# Designing a minibinder for a cytochrome b5 heme-binding domain protein

The target is a cytochrome b5 heme-binding domain-containing protein from Ditrysia.

Target sequence: MTEAVRYSRAEVAEKTGRNAAPVWIIYKDSVYDVTKYVAEHPGGPELVTDEAGTDCTKVFHEAGHTADAYTILAKYKIGELHEEEKHYDANGKKKKIVAVKPDGQTRTCLNKVTCGLLG

Starting binder: ETMMERLLRASPEVARIFRKLVRAARRGAPPSEIRRYYLQARDVILRNERLRPYLRYFKAYLFMMLL

The predicted pose of the binder on its target:
Amino acid sequence: MTEAVRYSRAEVAEKTGRNAAPVWIIYKDSVYDVTKYVAEHPGGPELVTDEAGTDCTKVFHEAGHTADAYTILAKYKIGELHEEEKHYDANGKKKKIVAVKPDGQTRTCLNKVTCGLLG
Amino acid sequence: ETMMERLLRASPEVARIFRKLVRAARRGAPPSEIRRYYLQARDVILRNERLRPYLRYFKAYLFMMLL
């Protein structure tokens, strides 16, 4: 039987590089193994390991990386989250999460972020 | 406005260091030069309480940019 490789967020959270563990991250419901780049990352290993085991989608987008992240990460992909844990649809668009917040008038639903940082 | 854009607007010093880092990366400078620029910018951010909230986004930006 052939199955797509699926992971839980809890499994990914264990992959932090500690105790010889691999280093995994989540981006838009896909799981990436970036272990090989920890020592090779020019900025230093902590730039990678500080995000190890986490869902990096929001921080990458808020920092200014949106359209190019899939291309950059593609060769590190090892699978996807289980469907019931996914936050994005098949087109990579964020599913709206309906939440009641005390200050909802000062917050909006998540939107795509396009970066023009070095224009 | 992204968090990176806010950081660079809030701190001309970080902006200057970041531009040096980007130019070094584009010309293929040794990893040690890239790391020096990162550490310089990190130190500016850490010394300034108002800049500290941007540190995670600065690191995340560089994570992807340098991969």
């Amino acid at each position: 039987m052939t199955e797509a490789v699926r992971y839980s967020r809890a499994e990914v959270a264990e992959k932090t590089g500690r105790n010889a563990a691999p280093v995994w991250i989540i981006y838009k419901d896909s799981v990436y193994d970036v272990t090989k780049y920890v020592a090779e990352h020019p900025g230093g290993p902590e730039l990678v390991t500080d995000e190890a085991g986490t869902d990096c989608t929001k921080v990458f987008h808020e920092a200014g990386h949106t359209a190019d992240a899939y291309t950059i990460l593609a060769k590190y992909k090892i699978g996807e989250l289980h469907e019931e844990e996914k936050h994005y649809d098949a087109n990579g668009k964020k599913k709206k999460i309906v939440a009641v917040k005390p200050d909802g008038q000062t917050r909006t639903c998540l939107n795509k972020v396009t970066c023009g940082l070095l224009g | 406005e992204t968090m990176m854009e806010r950081l660079l607007r809030a701190s001309p010093e970080v902006a200057r260091i970041f531009r040096k880092l980007v130019r070094a990366a584009r010309r293929g400078a040794p990893p040690s030069e890239i790391r020096r620029y990162y550490l310089q910018a990190r130190d500016v951010i850490l010394r300034n309480e108002r800049l500290r909230p941007y540190l995670r986004y600065f690191k995340a930006y560089l994570f992807m940019m340098l991969l």

All structures and outcomes described here are computed predictions, unverified by experiment.

## M4->I, V14->I and M64->A

The variant carrying M4->I, V14->I and M64->A is predicted to associate less readily than the starting binder, which remains the incumbent. Binder M64 lies against target F60, H65, A69, I72 and L73, whereas alanine reaches only H65. The new I4 gains packing and a backbone hydrogen bond with target A63, and position 14 stays off the interface. The lost nonpolar contact may matter here, but the mutations cannot be judged separately.

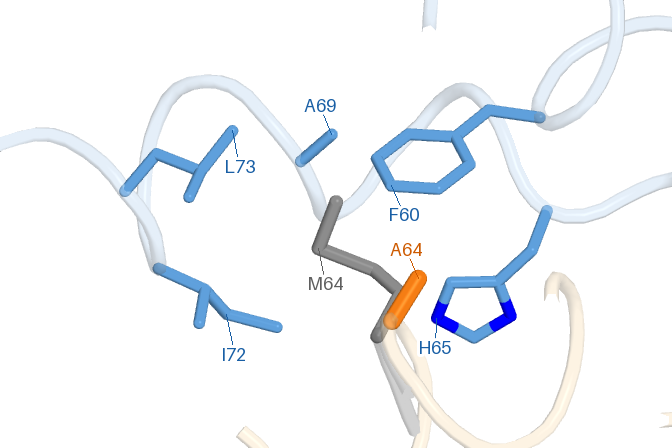
M64->A near target F60, H65, A69, I72 and L73, with the old side chain gray, the new one orange and target residues blue. Each close-up shows one of several predicted models, with close polar atoms joined by dashes; the text counts only contacts that most of the models share.

## I34->S

After I34->S, the binder is expected to bind about as before, and the incumbent stays. Both side chains rest against target P42 from the binder's third helix, so this loop contact seems not to need a bulky hydrophobic partner.

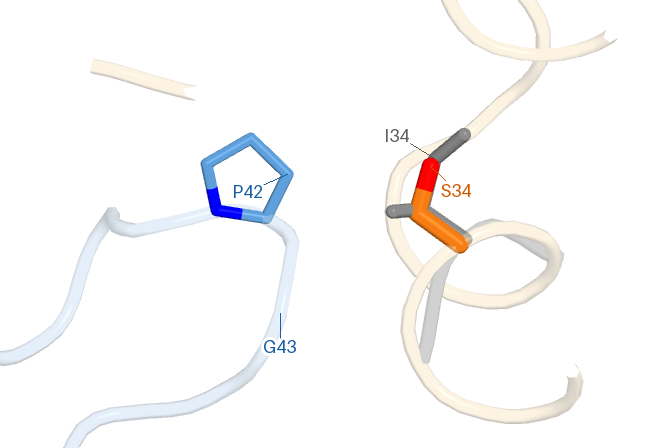
I34->S beside target P42 and G43.

## P31->H, Y61->H and M65->L

What P31->H, Y61->H and M65->L do to predicted binding is strengthen it, and this design becomes the incumbent. Binder H61, in the fourth helix, keeps tyrosine's backbone hydrogen bond to target H65 and adds hydrogen bonds to that residue and to the backbone of target A63. Binder H31 still meets target P42, and L65 only grazes the target. Elsewhere, binder M4 settles against target A63, while binder Y57 loses its hydrogen bond to target E62. The added polar contacts are a plausible explanation, though no mutation is isolated.

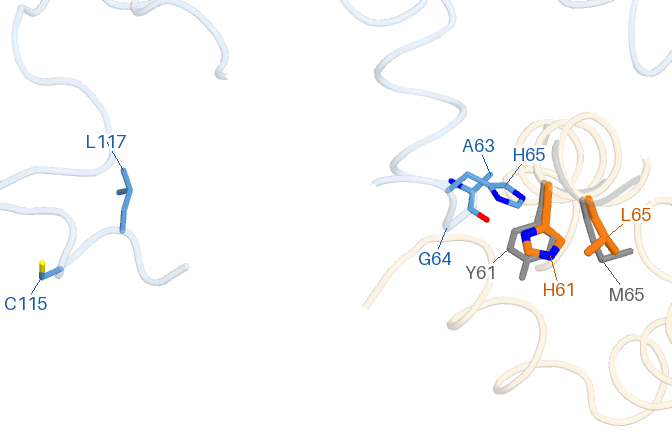
Y61->H and M65->L near target A63, G64 and H65.

## Y57->A

Consider Y57->A, which tends to worsen predicted binding and is discarded. The tyrosine covers V59, E62 and A63 on a target helix, and alanine scarcely reaches them. While the binder sits in this orientation, the ring appears to supply useful packing.

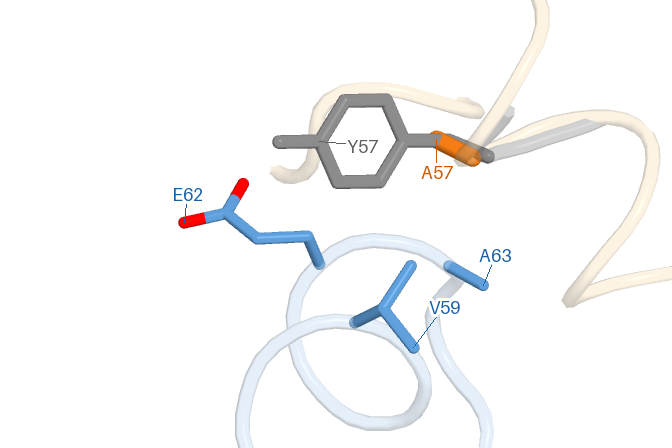
Y57->A opposite target V59, E62 and A63.

## K59->I and L67->Y

With K59->I and L67->Y, the binder is expected to associate far less readily than the incumbent, which stands. Isoleucine keeps lysine's contact with target L47 but cannot form its salt bridge to target D50, and it brings an uncharged side chain against target E46. At the binder's C-terminus, tyrosine still meets target Y37 and I72 but loses target Y76 and the backbone hydrogen bond to Y37. Either loss could contribute.

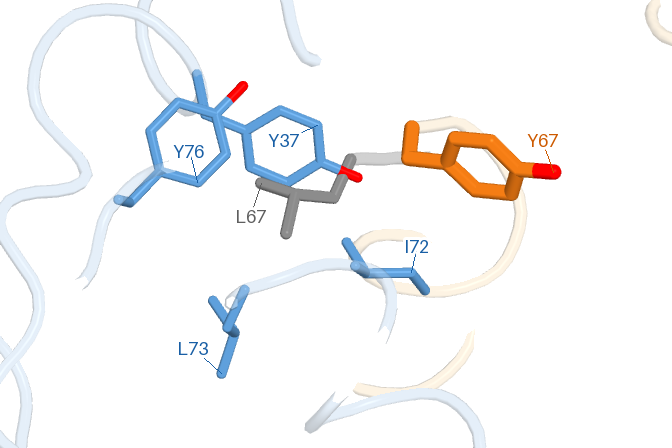
L67->Y among target Y37, I72, L73 and Y76.

## M3->V, F63->Y and L67->H

After M3->V, F63->Y and L67->H, the binder is predicted to bind much more loosely, so none is kept. Binder F63 occupies a largely hydrophobic pocket formed by target I25, Y37, V48, E51 and F60. Tyrosine stays there but trades I25 for L47, and its hydroxyl may be costly to bury. Binder H67 loses target Y76 and the backbone bond to target Y37, while V3 preserves the contacts with target E62. Added polarity at nonpolar sites is a reasonable, unproven cause.

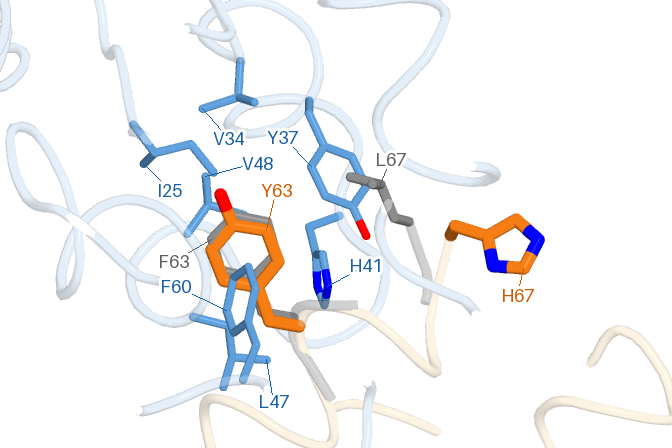
F63->Y and L67->H with target I25, Y37, H41, L47, V48 and F60.

## T2->S, K59->R and H61->Y

The modelled effect of T2->S, K59->R and H61->Y is to weaken binding, leaving the incumbent in place. Binder R59 retains both the contact with target L47 and the salt bridge to target D50. Binder S2 largely withdraws from target E62 and G64, and Y61 gives up histidine's extra hydrogen bonds to target A63 and H65. The contacts therefore point more toward positions 2 and 61 than toward the arginine.

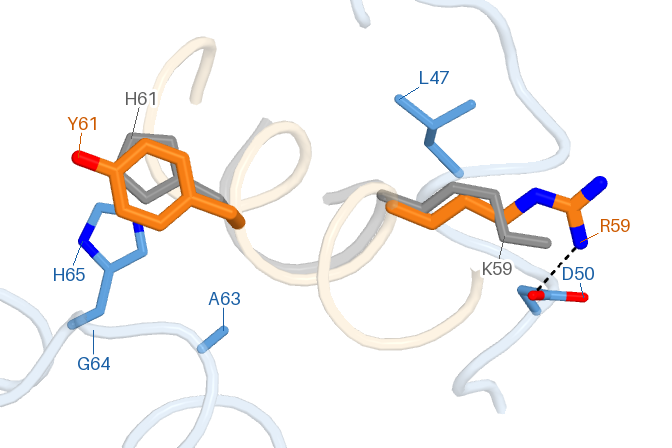
H61->Y and K59->R with target L47, D50, A63, G64 and H65.

## F63->T

Consider F63->T, which is computed to worsen binding and is dropped. Threonine forms backbone hydrogen bonds with target Y37 and H41 and also bonds to the backbone of target L47, but of the ring's packing partners only target V48 remains. Polar contacts apparently cannot make up for an underfilled pocket.

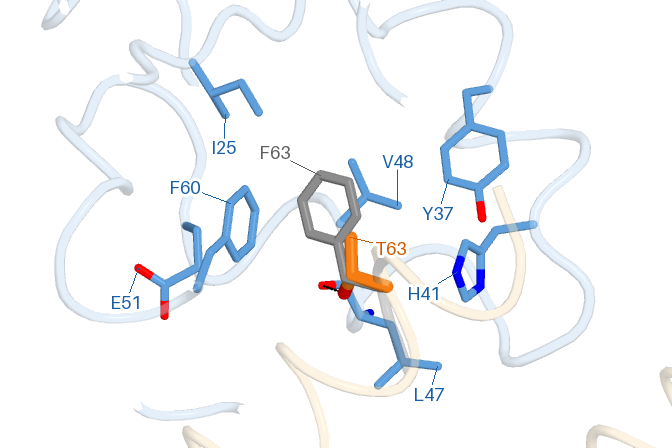
F63->T amid target I25, Y37, H41, L47, V48, E51 and F60.

## A60->I

The A60->I variant is predicted to associate less readily than the incumbent and is set aside. Alanine fits against target V59 and F60, and isoleucine extends to target E51 and A63 as well. However, binder L62 loses its backbone hydrogen bond to target H41, and binder F63 loses touch with target E51. The branched side chain may push its own helix out of position.

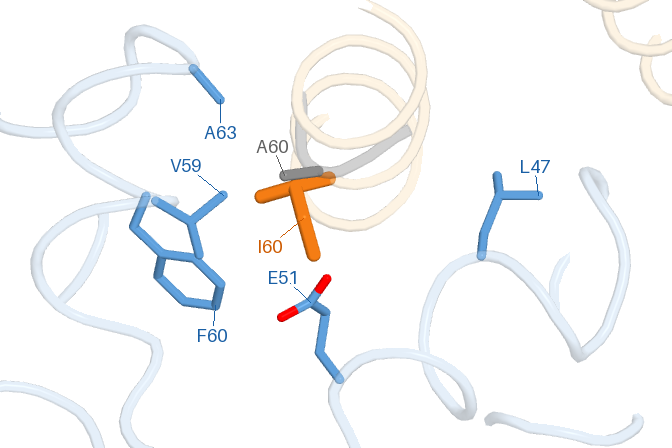
A60->I facing target L47, E51, V59, F60 and A63.

## T2->V, H61->T and F63->L

After T2->V, H61->T and F63->L, the binder is expected to bind far more loosely, and the incumbent holds. Binder L63 reaches only V48 and F60 in the target pocket and lacks the backbone bond to target H41. Binder T61 keeps a hydrogen bond to target H65 but none to A63, and V2 leaves target E62. Hydrophobicity alone may not suffice at position 63, although the other mutations could share the cost.

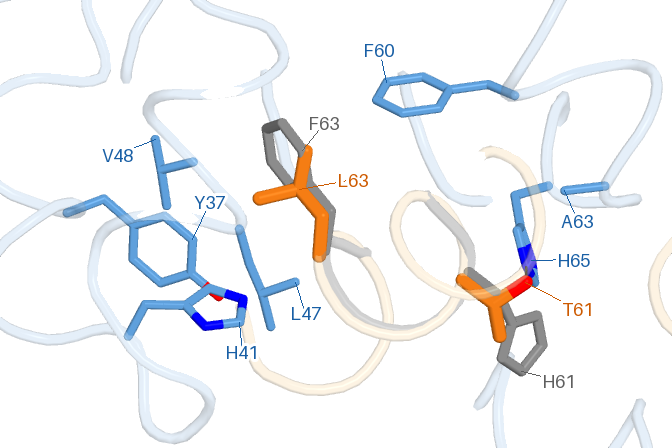
F63->L and H61->T near target Y37, H41, V48, F60 and H65, with the old binder laid onto the new pose.

## F63->A and L65->E

What F63->A and L65->E do to predicted binding is weaken it, so both are discarded. Binder position 63 keeps backbone hydrogen bonding but loses all its packing in the target pocket. Binder E65, like leucine, only brushes target H65. The vacated pocket is the likelier cause, consistent with the threonine result.

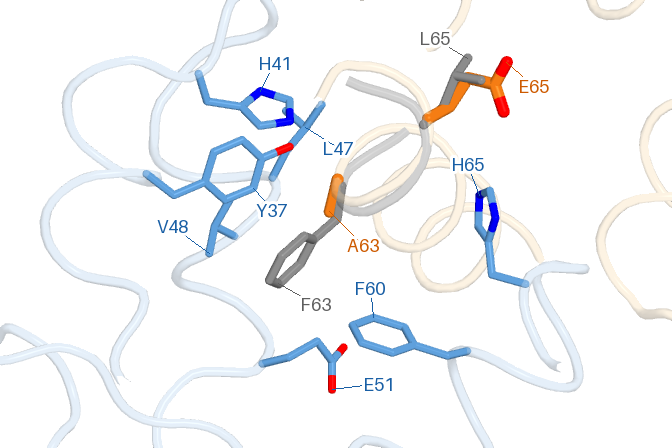
F63->A and L65->E with target Y37, H41, V48, F60 and H65.

## R35->Q, K59->Y and A60->P

Consider R35->Q, K59->Y and A60->P, which greatly worsen predicted binding and are not retained. No reliable bound arrangement emerges, so the new contacts are unknown. The mutations remove the charges that paired binder R35 with target E46 and binder K59 with target D50. Proline, lacking a backbone NH, may also distort the binder's fourth helix.

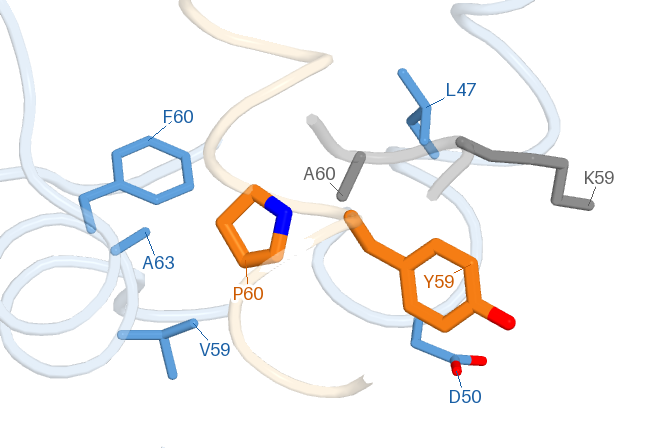
A60->P and K59->Y with target L47, D50, V59, F60 and A63.

## I34->F, R56->Y and A60->F

The variant with I34->F, R56->Y and A60->F is expected to associate much less readily, and the incumbent is unchanged. Binder F34 still meets target P42, but Y56 exchanges arginine's salt bridge to target E51 for packing on target D50. The ring at binder position 60 spreads onto target E51 and C56, and binder L62 again loses its backbone bond to target H41. Crowding and lost charge pairing may both be at work.

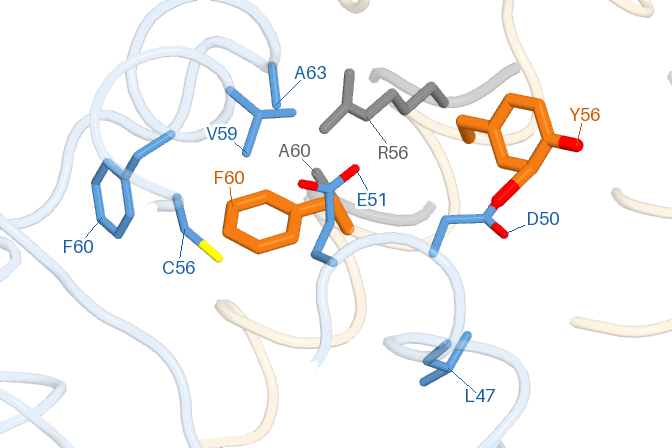
A60->F and R56->Y near target D50, E51, C56, V59 and F60.

## M3->R, Y38->S and L65->E

After M3->R, Y38->S and L65->E, the binder is predicted to bind more loosely, and the incumbent stays. Binder R3 adds a salt bridge to target E62, and binder R42 forms one with target E46. Serine, however, is too short to cover target L47 as binder Y38 does, and E65 remains marginal. The new ion pairs do not rescue this combination, perhaps because exposed salt bridges are worth less than the lost packing.

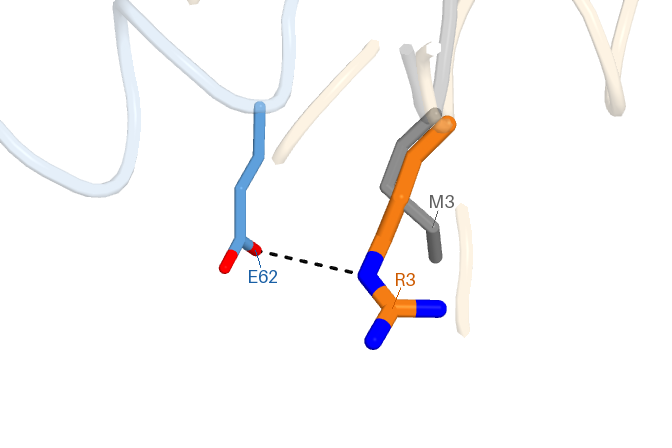
M3->R beside target E62.

## M64->A

On its own, M64->A strengthens modelled binding, and this design becomes the incumbent. Alanine gives up methionine's packing on target H65, A69, I72 and L73, resting instead on target V59 and F60. The binder shifts: its F63 gains target L47 and C56, while its M3 and M4 release target E62 and A63. The smaller side chain may let the fourth helix seat more favorably. The earlier design containing M64->A had different companion mutations and a different parent, so its outcome did not carry over.

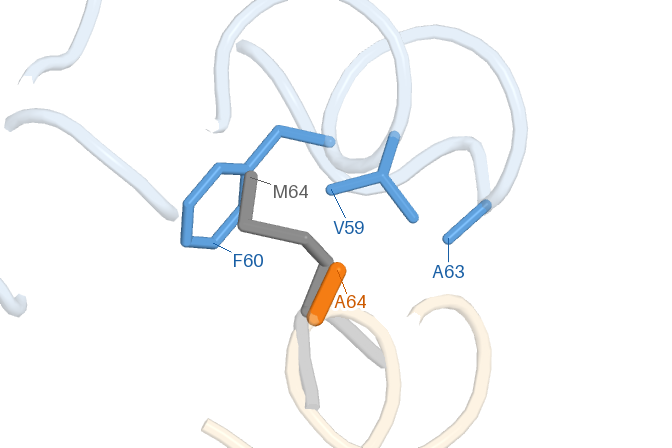
M64->A near target V59, F60 and A63, with the old binder laid onto the new pose.

## T2->S, H61->Y and L65->M

Consider T2->S, H61->Y and L65->M, which tend to leave predicted binding alone, so the incumbent is retained. Binder S2 lets go of target E62 and M65 no longer packs on target H65, while Y61 adds target E62 to its contact with A63. In the shifted pose, binder H61 only packs on target A63, which may explain why replacing it now seems tolerable.

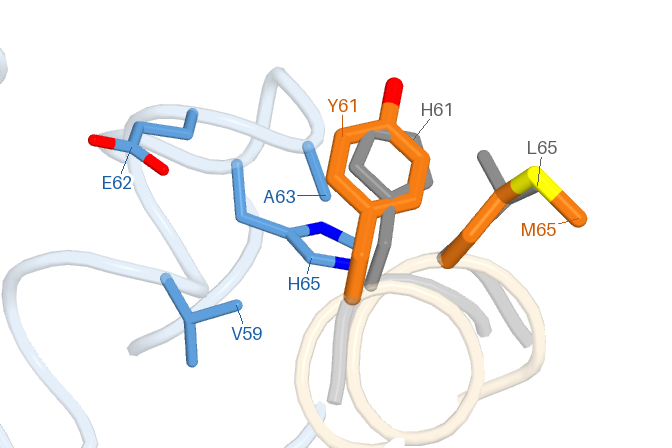
H61->Y and L65->M near target V59, E62, A63 and H65.

## Y57->A and K59->R

The variant bearing Y57->A and K59->R is predicted to associate more readily and becomes the incumbent. Binder Y57 no longer makes lasting contact with the target, so alanine forfeits none of the packing it did before. Binder R59 keeps lysine's contact with target L47 and salt bridge to target D50. Arginine's guanidinium group pairs well with carboxylates, but the contacts do not explain the gain or assign it to either mutation.

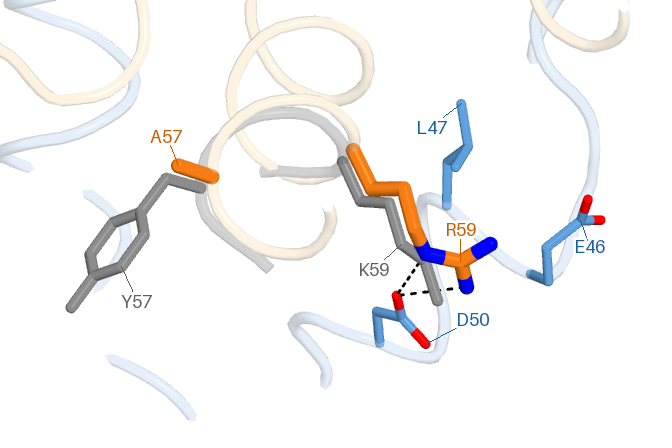
K59->R and Y57->A with target E46, L47 and D50.

## L66->V

After L66->V, the binder is expected to bind much as before, and leucine is kept. Valine retains target P42 but loses target H41. Binder L67 gains target A69, while binder A64 loses a backbone hydrogen bond to target H65, and these small changes appear to balance.

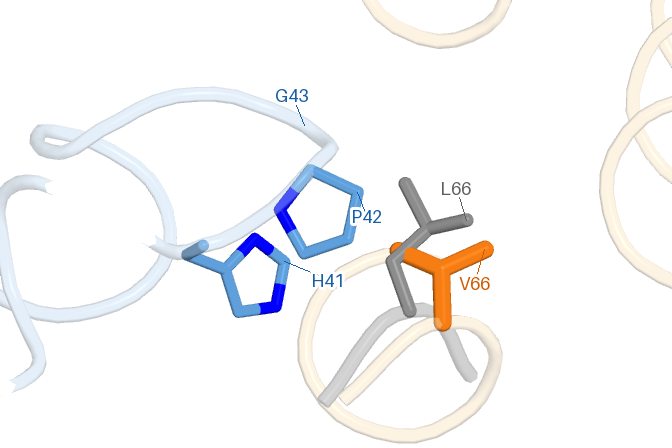
L66->V beside target H41, P42 and G43.

## Y38->Q, R59->L and A60->N

Together, Y38->Q, R59->L and A60->N sharply weaken predicted binding, and the incumbent stands. The binder's placement becomes too uncertain to describe new contacts. The mutations remove the aromatic cover on target L47 and the charge paired with target D50, and they enlarge binder position 60. Any of these could contribute.

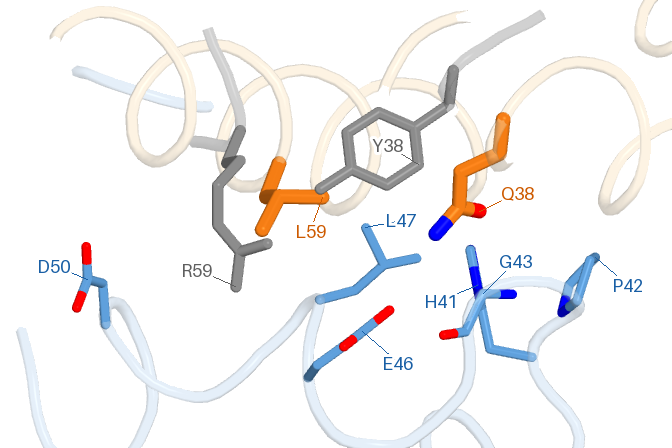
Y38->Q and R59->L near target P42, E46, L47 and D50.

## What the target wants from a binder

The best design carries P31->H, Y57->A, K59->R, Y61->H, M64->A and M65->L. It is predicted to bind far better than the starting binder, with a confidently modelled interface.

Final binder: ETMMERLLRASPEVARIFRKLVRAARRGAPHSEIRRYYLQARDVILRNERLRPYLRAFRAHLFALLL

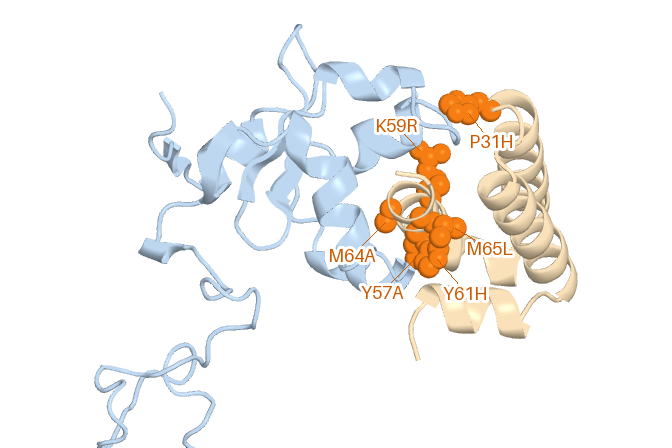
The final complex, with the target pale blue, the binder pale orange and side chains that differ from the start as orange spheres.

The predictions favor an interface centered on the binder's fourth helix, with phenylalanine at position 63 against target L47, V48, E51, C56 and F60. Nearby, they favor alanine at binder positions 60 and 64, probably because small side chains let that helix sit close. Binder L67 against target Y37, F60, I72 and L73, and binder Y38 against target L47, supply further hydrophobic cover, although neither was varied alone.

Around this core, the predictions favor positive charges facing the target's acidic helix: binder R35 with target E46, R59 with D50 and R56 with E51. Every design that removes one of these charges fares much worse, though always alongside other mutations. Binder positions 34 and 66 tolerate smaller residues, and the value of positions 57 and 61 seems to depend on the pose.

The changes to avoid, by these predictions, are shrinking or adding polarity to binder position 63, putting bulk or proline at position 60, and neutralizing the basic residues that face the target's carboxylates.